User: The target is the YD repeat-containing protein from Actinomadura soli.

Target sequence: MVASSTRPRRLTSKLQGCLTLTSHGGYTLADPYSARTLHFPAPGEETGWSRLPLTAVTDRNGNRIDLVYEDQILTEVRHSGGYRILVDTAPTDTGDRRITALRTPDGTVLVRFGYDDAGDLTEVYDSSNVPQRFSYDDEHRLTGWVDRKGHAASAPPQP

Starting minibinder: MIEIRLNMKPTTVDNDGDVRDVTLEGSAVLDDDDPSVDFSLSSSDDDGGFDVSDLLSLLFSALDFGSDLFPFPNLDVSISVRRRR

Modelled complex:
Amino acid sequence: MVASSTRPRRLTSKLQGCLTLTSHGGYTLADPYSARTLHFPAPGEETGWSRLPLTAVTDRNGNRIDLVYEDQILTEVRHSGGYRILVDTAPTDTGDRRITALRTPDGTVLVRFGYDDAGDLTEVYDSSNVPQRFSYDDEHRLTGWVDRKGHAASAPPQP
Amino acid sequence: MIEIRLNMKPTTVDNDGDVRDVTLEGSAVLDDDDPSVDFSLSSSDDDGGFDVSDLLSLLFSALDFGSDLFPFPNLDVSISVRRRR
């Protein structure tokens, strides 16, 4: 695995970008540092606020990821290289939805997410089906985790 | 005027093992005659641990299949817009 982090050591949680109303009536938000552009659809009839879900992400090299919704529920992600990822979701007891798996169209599971009764993320299975696990206290704060090699860790003490 | 709110709530594991919901906020005004404007987003959880630009890069990388799969157990990313009178 190669993970290249080129991020500056920023302490701020800001993204500076450019918002554009496209000629088709949709919106884009471009981030010049990552060279990524977020795409949002045109609103319907304007009677106040319109909520517009993310429908695509593009980069400067022409790669494109499309997010496909059915009844406002994300069901599929398509990559311009020809790959499709199917998205499984389930509602929680409070009505919020959680993604439970990402699959290829042939049914192969790429990643699965497990949740406890409180809706906290407790397991992540990667494509090798080896879980990373998480535990929480009664206030939903992370108290420990076990990586995919079985090494345990605890939440660090605060300074 | 068009106000923009980005509402992204990933449940992720950062490099310290923390699982976080992060809400990104921002606003902008588009004039009828100018189709673009500078826009700033900031996290409502600004204690560190996330760089907003890194979050967007991880979304793209996870879906590009060329890297570690980034878990997005909640991909609620949207903007809200309203045309002012």

Advisor: Every structure here, and every gain or loss in binding, is a computational estimate rather than a measurement.

User: Does the binder's F60Q/I79T variant bind the target less well than the starting design?

Advisor: Yes, it is predicted to bind far less well. The binder's helical F60 rests against target R36, V57, T58, D59 and I65, while its strand residue I79 meets target Y27, F40 and L52. The variant has no reliable placement. Smaller polar side chains probably cover these patches poorly, though neither edit is tested alone.

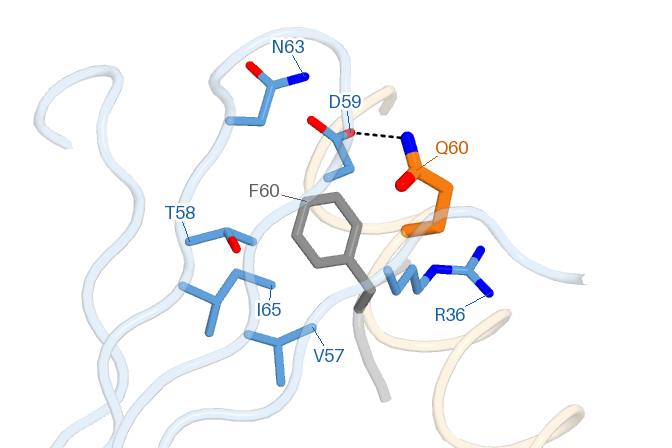
F60Q, with the old side chain gray, the new one orange, and target residues including R36, V57 and I65 blue. Here and below, any dashes link polar atoms that lie close in one sampled model; the description keeps to bonds found in a majority of the models.

User: Is T11L/V37F/N74E harmful or helpful to the complex?

Advisor: Very harmful, by prediction. Binder V37 pairs its backbone with target L19 and leans on that residue. In the binder's loops, T11 has no stable contact and N74 only grazes target R97. No dependable complex emerges, perhaps because phenylalanine crowds the strand pairing.

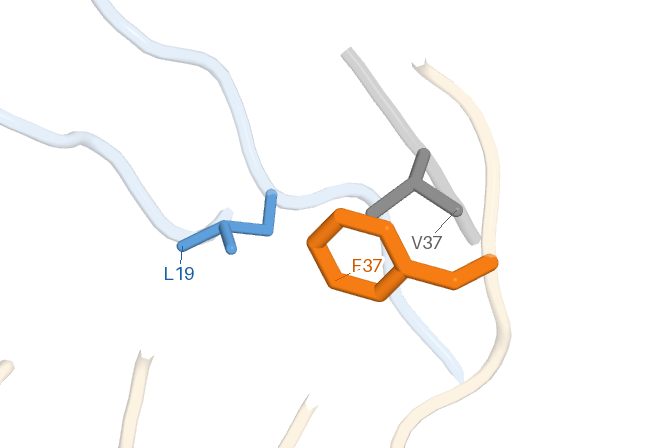
V37F beside target L19, with the variant overlaid on the earlier pose.

User: Can V77I/S80V/R82K out-bind the starting design?

Advisor: No, it is predicted to fall short. Along the binder's last strand, I77 keeps target L54 and adds F40, V80 keeps target W49 and adds R51, and K82 touches target G48 and W49 as arginine does. Elsewhere, binder L56 loses target L15 and binder P73 loses target F113, which may outweigh those additions.

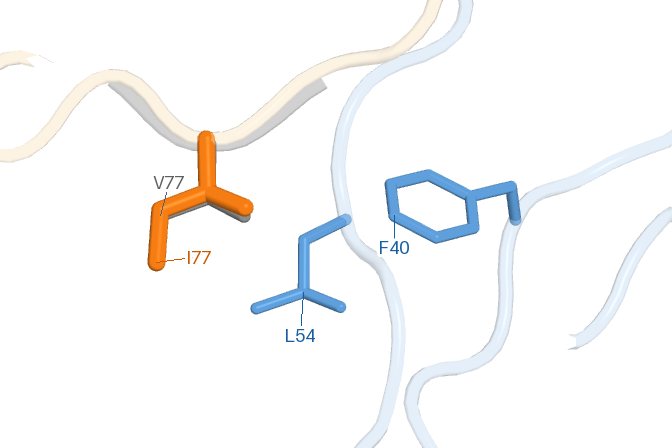
V77I with target F40 and L54.

User: True or false: L6K/L56H/D68S binds less tightly than the starting design.

Advisor: True, with a large predicted loss. The binder's helical L56 sits against target L15 and L38, whereas its strand residue L6 and loop residue D68 lack steady contacts. The variant cannot be placed reliably. Polar histidine may suit those target leucines poorly, and lysine could disturb the binder's fold.

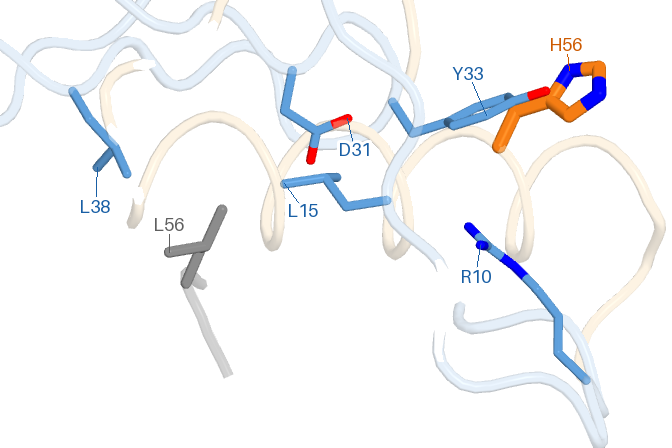
L56H overlaid on the earlier pose, near target L15, D31 and L38.

User: How should L41M/F50T/I79L rank against the starting design?

Advisor: Above it in predicted binding, so these edits carry forward. Binder M41 keeps its backbone bond to target L15 but loses the packing there, and loop residue T50 gives up a faint touch on target S13. Binder L79 still meets target Y27 and F40, retaining only the backbone bond with target L52. The pose shifts, bringing binder L24 against target L15 and binder P73 against target I99, while other packing is lost. No single contact explains the gain.

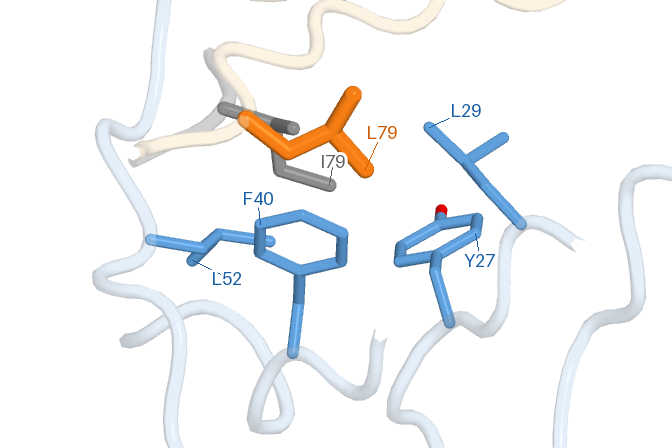
I79L among target Y27, L29, F40 and L52.

User: Does I4L/R5H/D76N bind less well than the best design so far?

Advisor: Yes, far less well, according to the prediction. On the binder's first strand, I4 contacts target L19 and R5 contacts target W49, while its loop residue D76 forms a salt bridge with target R51. The variant has no trustworthy pose. Neutral asparagine cannot preserve that charge pairing, which is one plausible cause.

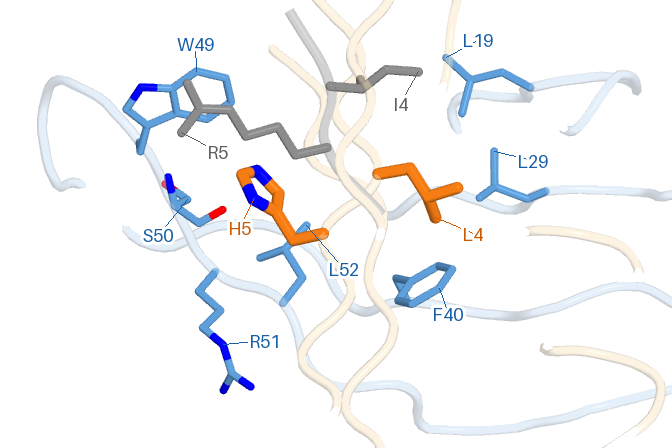
I4L and R5H overlaid on the earlier pose, near target L19, W49 and R51.

User: Does F39M/V52L harm or help the complex?

Advisor: It is predicted to help, and both edits are kept. Binder M39 preserves the strand's backbone bond to target G17 and its packing with L19 and L29, shedding phenylalanine's packing with G17 and C18. On the binder's helix, position 52 trades target S13 for D31. The pose shifts, and binder I4, M8 and V37 gain target Y27, L38 and L19, respectively. Flexible methionine may let the surfaces settle together better.

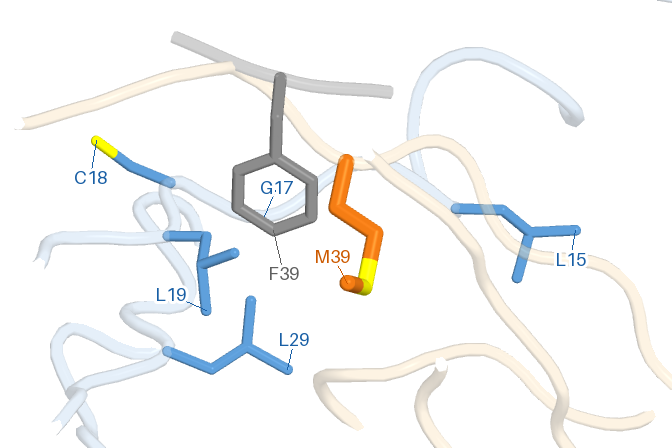
F39M with target G17, C18, L19 and L29.

User: Can R5N/P71Q/R82S out-bind the best design so far?

Advisor: No, its predicted binding falls far short. Binder N5 and S82 still touch target W49, but S82 no longer reaches target G48, and binder Q71 loses proline's contact with target F113. New hydrogen bonds appear elsewhere, to target Q16 and D31, yet seemingly cannot replace the packing these strand positions give up.

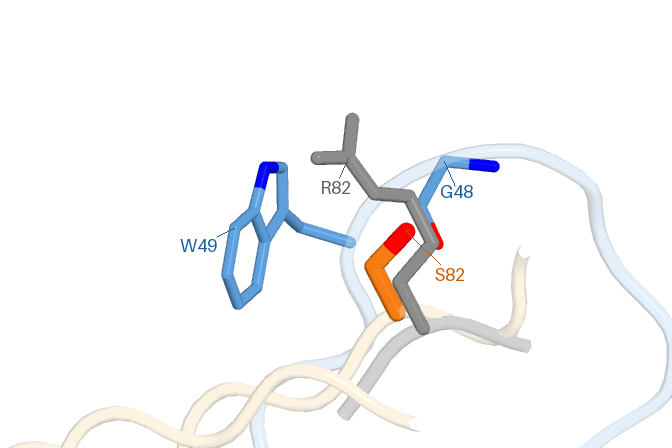
R82S beside target G48 and W49.

User: True or false: L6M/M41G/V81Y binds less tightly than the best design so far.

Advisor: True, the computed binding is much weaker. Among these binder strand residues, L6 touches target L29, M41 touches target L15 and Q16, and V81 nestles among target Y27, P43 and L52. No convincing pose remains after the edits. Tyrosine may be too large for valine's niche, and glycine may loosen its strand.

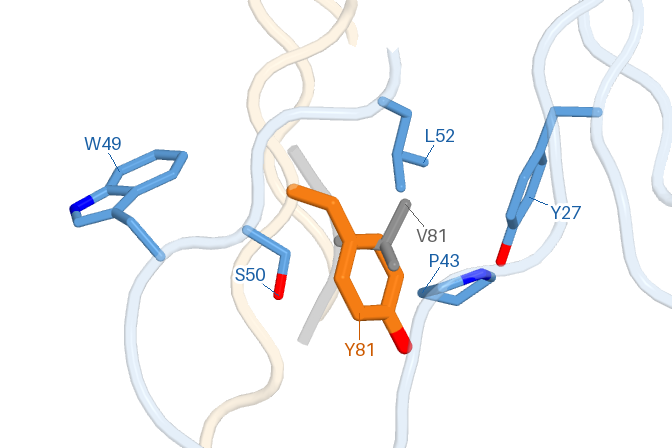
V81Y among target Y27, P43, S50 and L52.

User: Where does L52S/F65Y rank against the best design so far?

Advisor: Far below it in predicted binding. Serine at binder position 52 loses leucine's contact with target D31. The binder's loop residue F65 lies against target I85 and L110, whereas tyrosine there only brushes target Y83. Both edits add a hydroxyl where nonpolar packing appears to be preferred.

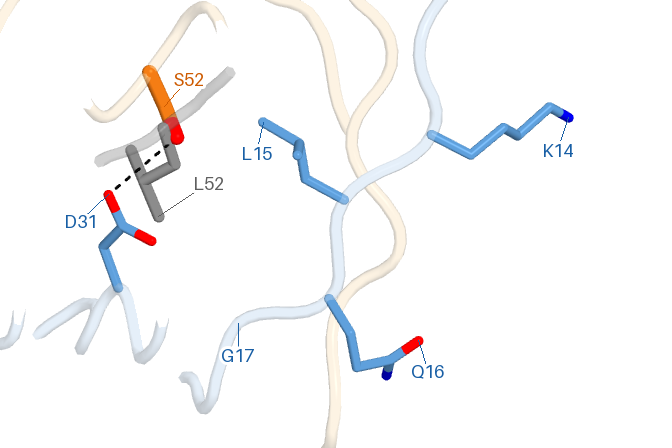
L52S near target L15, Q16 and D31.

User: Does S44D/L56M/F60W bind less well than the best design so far?

Advisor: No, it is predicted to bind better, and all three edits carry forward. On the binder's helix, M56 keeps target D31, R36 and L38 and adds T37. Binder W60 keeps phenylalanine's partners and adds target N63, while nearby binder L63 gains a backbone hydrogen bond to target H79. Binder loop position 44 has no stable contact before or after. The longer chain and broader ring probably fill this surface more fully, though their contributions cannot be separated.

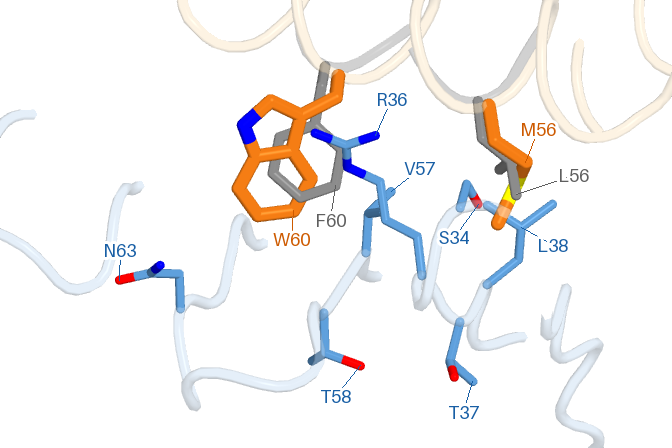
F60W and L56M with target R36, T37, L38, V57 and N63.

User: Is L63Q/D76E harmful or helpful?

Advisor: Strongly harmful in the prediction. The binder's helical L63 lies against target I65, L67 and V77, and glutamine holds none of this hydrophobic patch. Binder E76 loses the salt bridge to target R51 despite keeping its charge, so geometry may matter too.

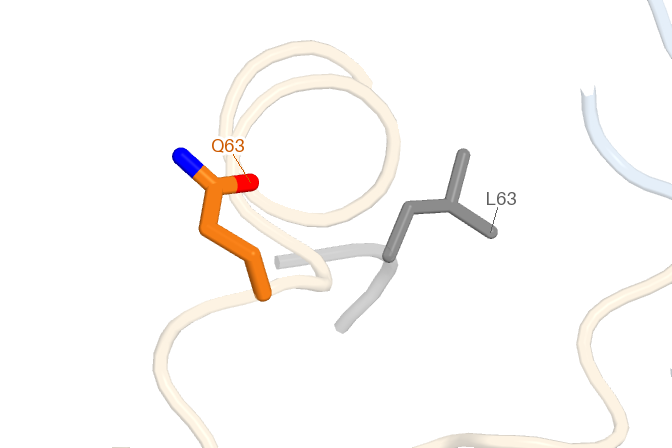
L63Q, with the old binder overlaid on the new pose.

User: Can R5A/V37F/L63F out-bind the best design so far?

Advisor: No, it is expected to bind far more weakly. Binder A5 still touches target W49, and binder F63 keeps the hydrophobic patch but loses the bond to target H79. Binder F37 rests on target G17 and L19 without valine's backbone bond. The neighboring backbone bonds, from binder P35 to target L21 and binder M39 to target G17, also vanish. The ring may pry the strands apart, consistent with the earlier V37F variant.

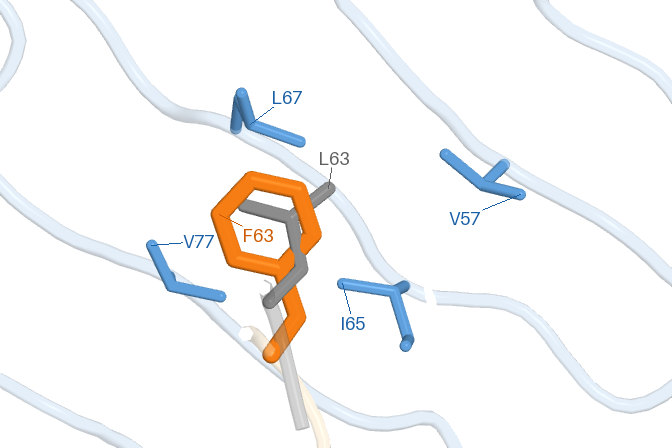
L63F among target V57, I65, L67 and V77.

User: True or false: R5H/G17V/L59N binds less tightly than the best design so far.

Advisor: True, by a wide predicted margin. Binder H5 retains target W49. The binder's strand residue G17 only skims target Q132 and F134, and its helical L59 skims target L38, L54 and V57; neither replacement holds a contact. The pose shifts, separating binder M39 from target L19 and breaking binder S57's hydrogen bond to target R36. The direct contacts explain little, so the effect may run through the binder's fold.

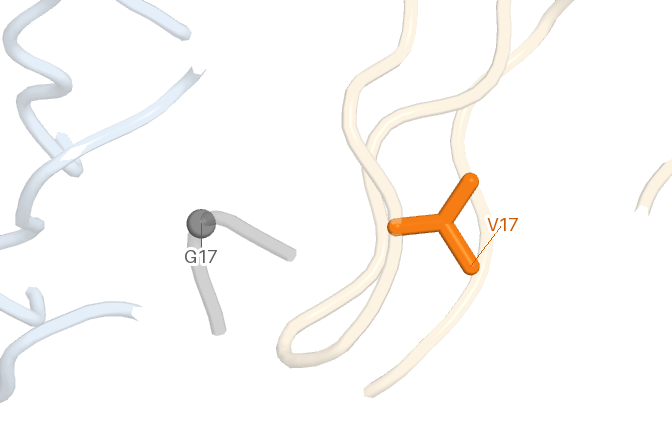
G17V, with the old binder overlaid on the new pose.

User: How should L52I/S80L rank against the best design so far?

Advisor: Below it in modelled binding. Binder I52 keeps target D31 and adds L29, while binder L80 keeps target W49 and adds R51. However, binder S78 loses its hydrogen bond to target R51, and binder L75 loses target L67. As with S80V, a greasy side chain beside that arginine may be a poor trade.

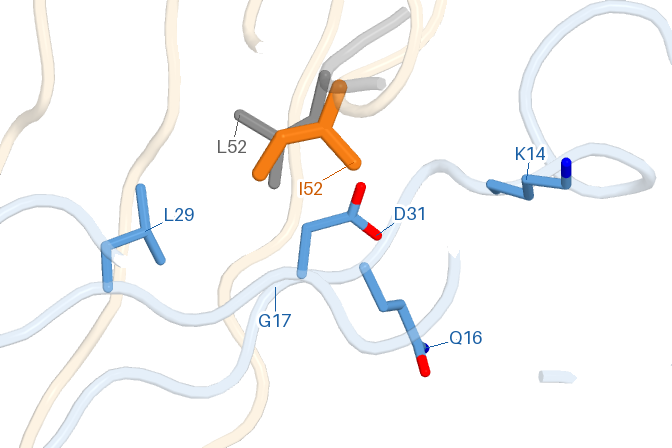
L52I near target Q16, L29 and D31.

User: Which design comes out best overall?

Advisor: The one carrying F39M/L41M/S44D/F50T/V52L/L56M/F60W/I79L. It is predicted to bind far better than the start, with a confidently modelled interface.

Final sequence: MIEIRLNMKPTTVDNDGDVRDVTLEGSAVLDDDDPSVDMSMSSDDDDGGTDLSDLMSLLWSALDFGSDLFPFPNLDVSLSVRRRR

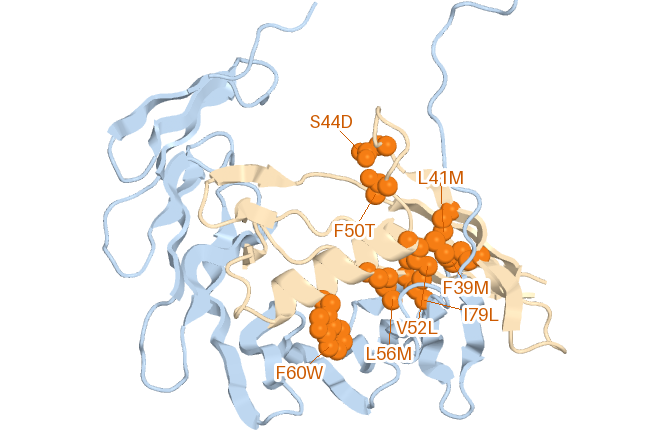
The final complex, with the target pale blue, the binder pale orange, and side chains changed from the start as orange spheres.

User: What does this target want from a binder?

Advisor: The predictions favor backbone pairing along two target strands: binder P35, V37 and M39 with target L21, L19 and G17, and binder V77, L79 and V81 with target L54, L52 and S50. Moderately sized nonpolar side chains suit these binder positions.

On the binder's helix, they favor leucine at 52, methionine at 56, tryptophan at 60 and leucine at 63, covering target D31, R36, L38, I65 and L67. They also favor keeping binder F65 against target I85, and binder D76 and S78 as polar partners for target R51.

They disfavor polar replacements at binder positions 52, 56, 60, 63 and 79, aromatic rings at 37, 63 and 81, greasy residues at 80, and replacing binder R5, D76 or R82. Because every variant combines edits, each single-position preference remains an inference.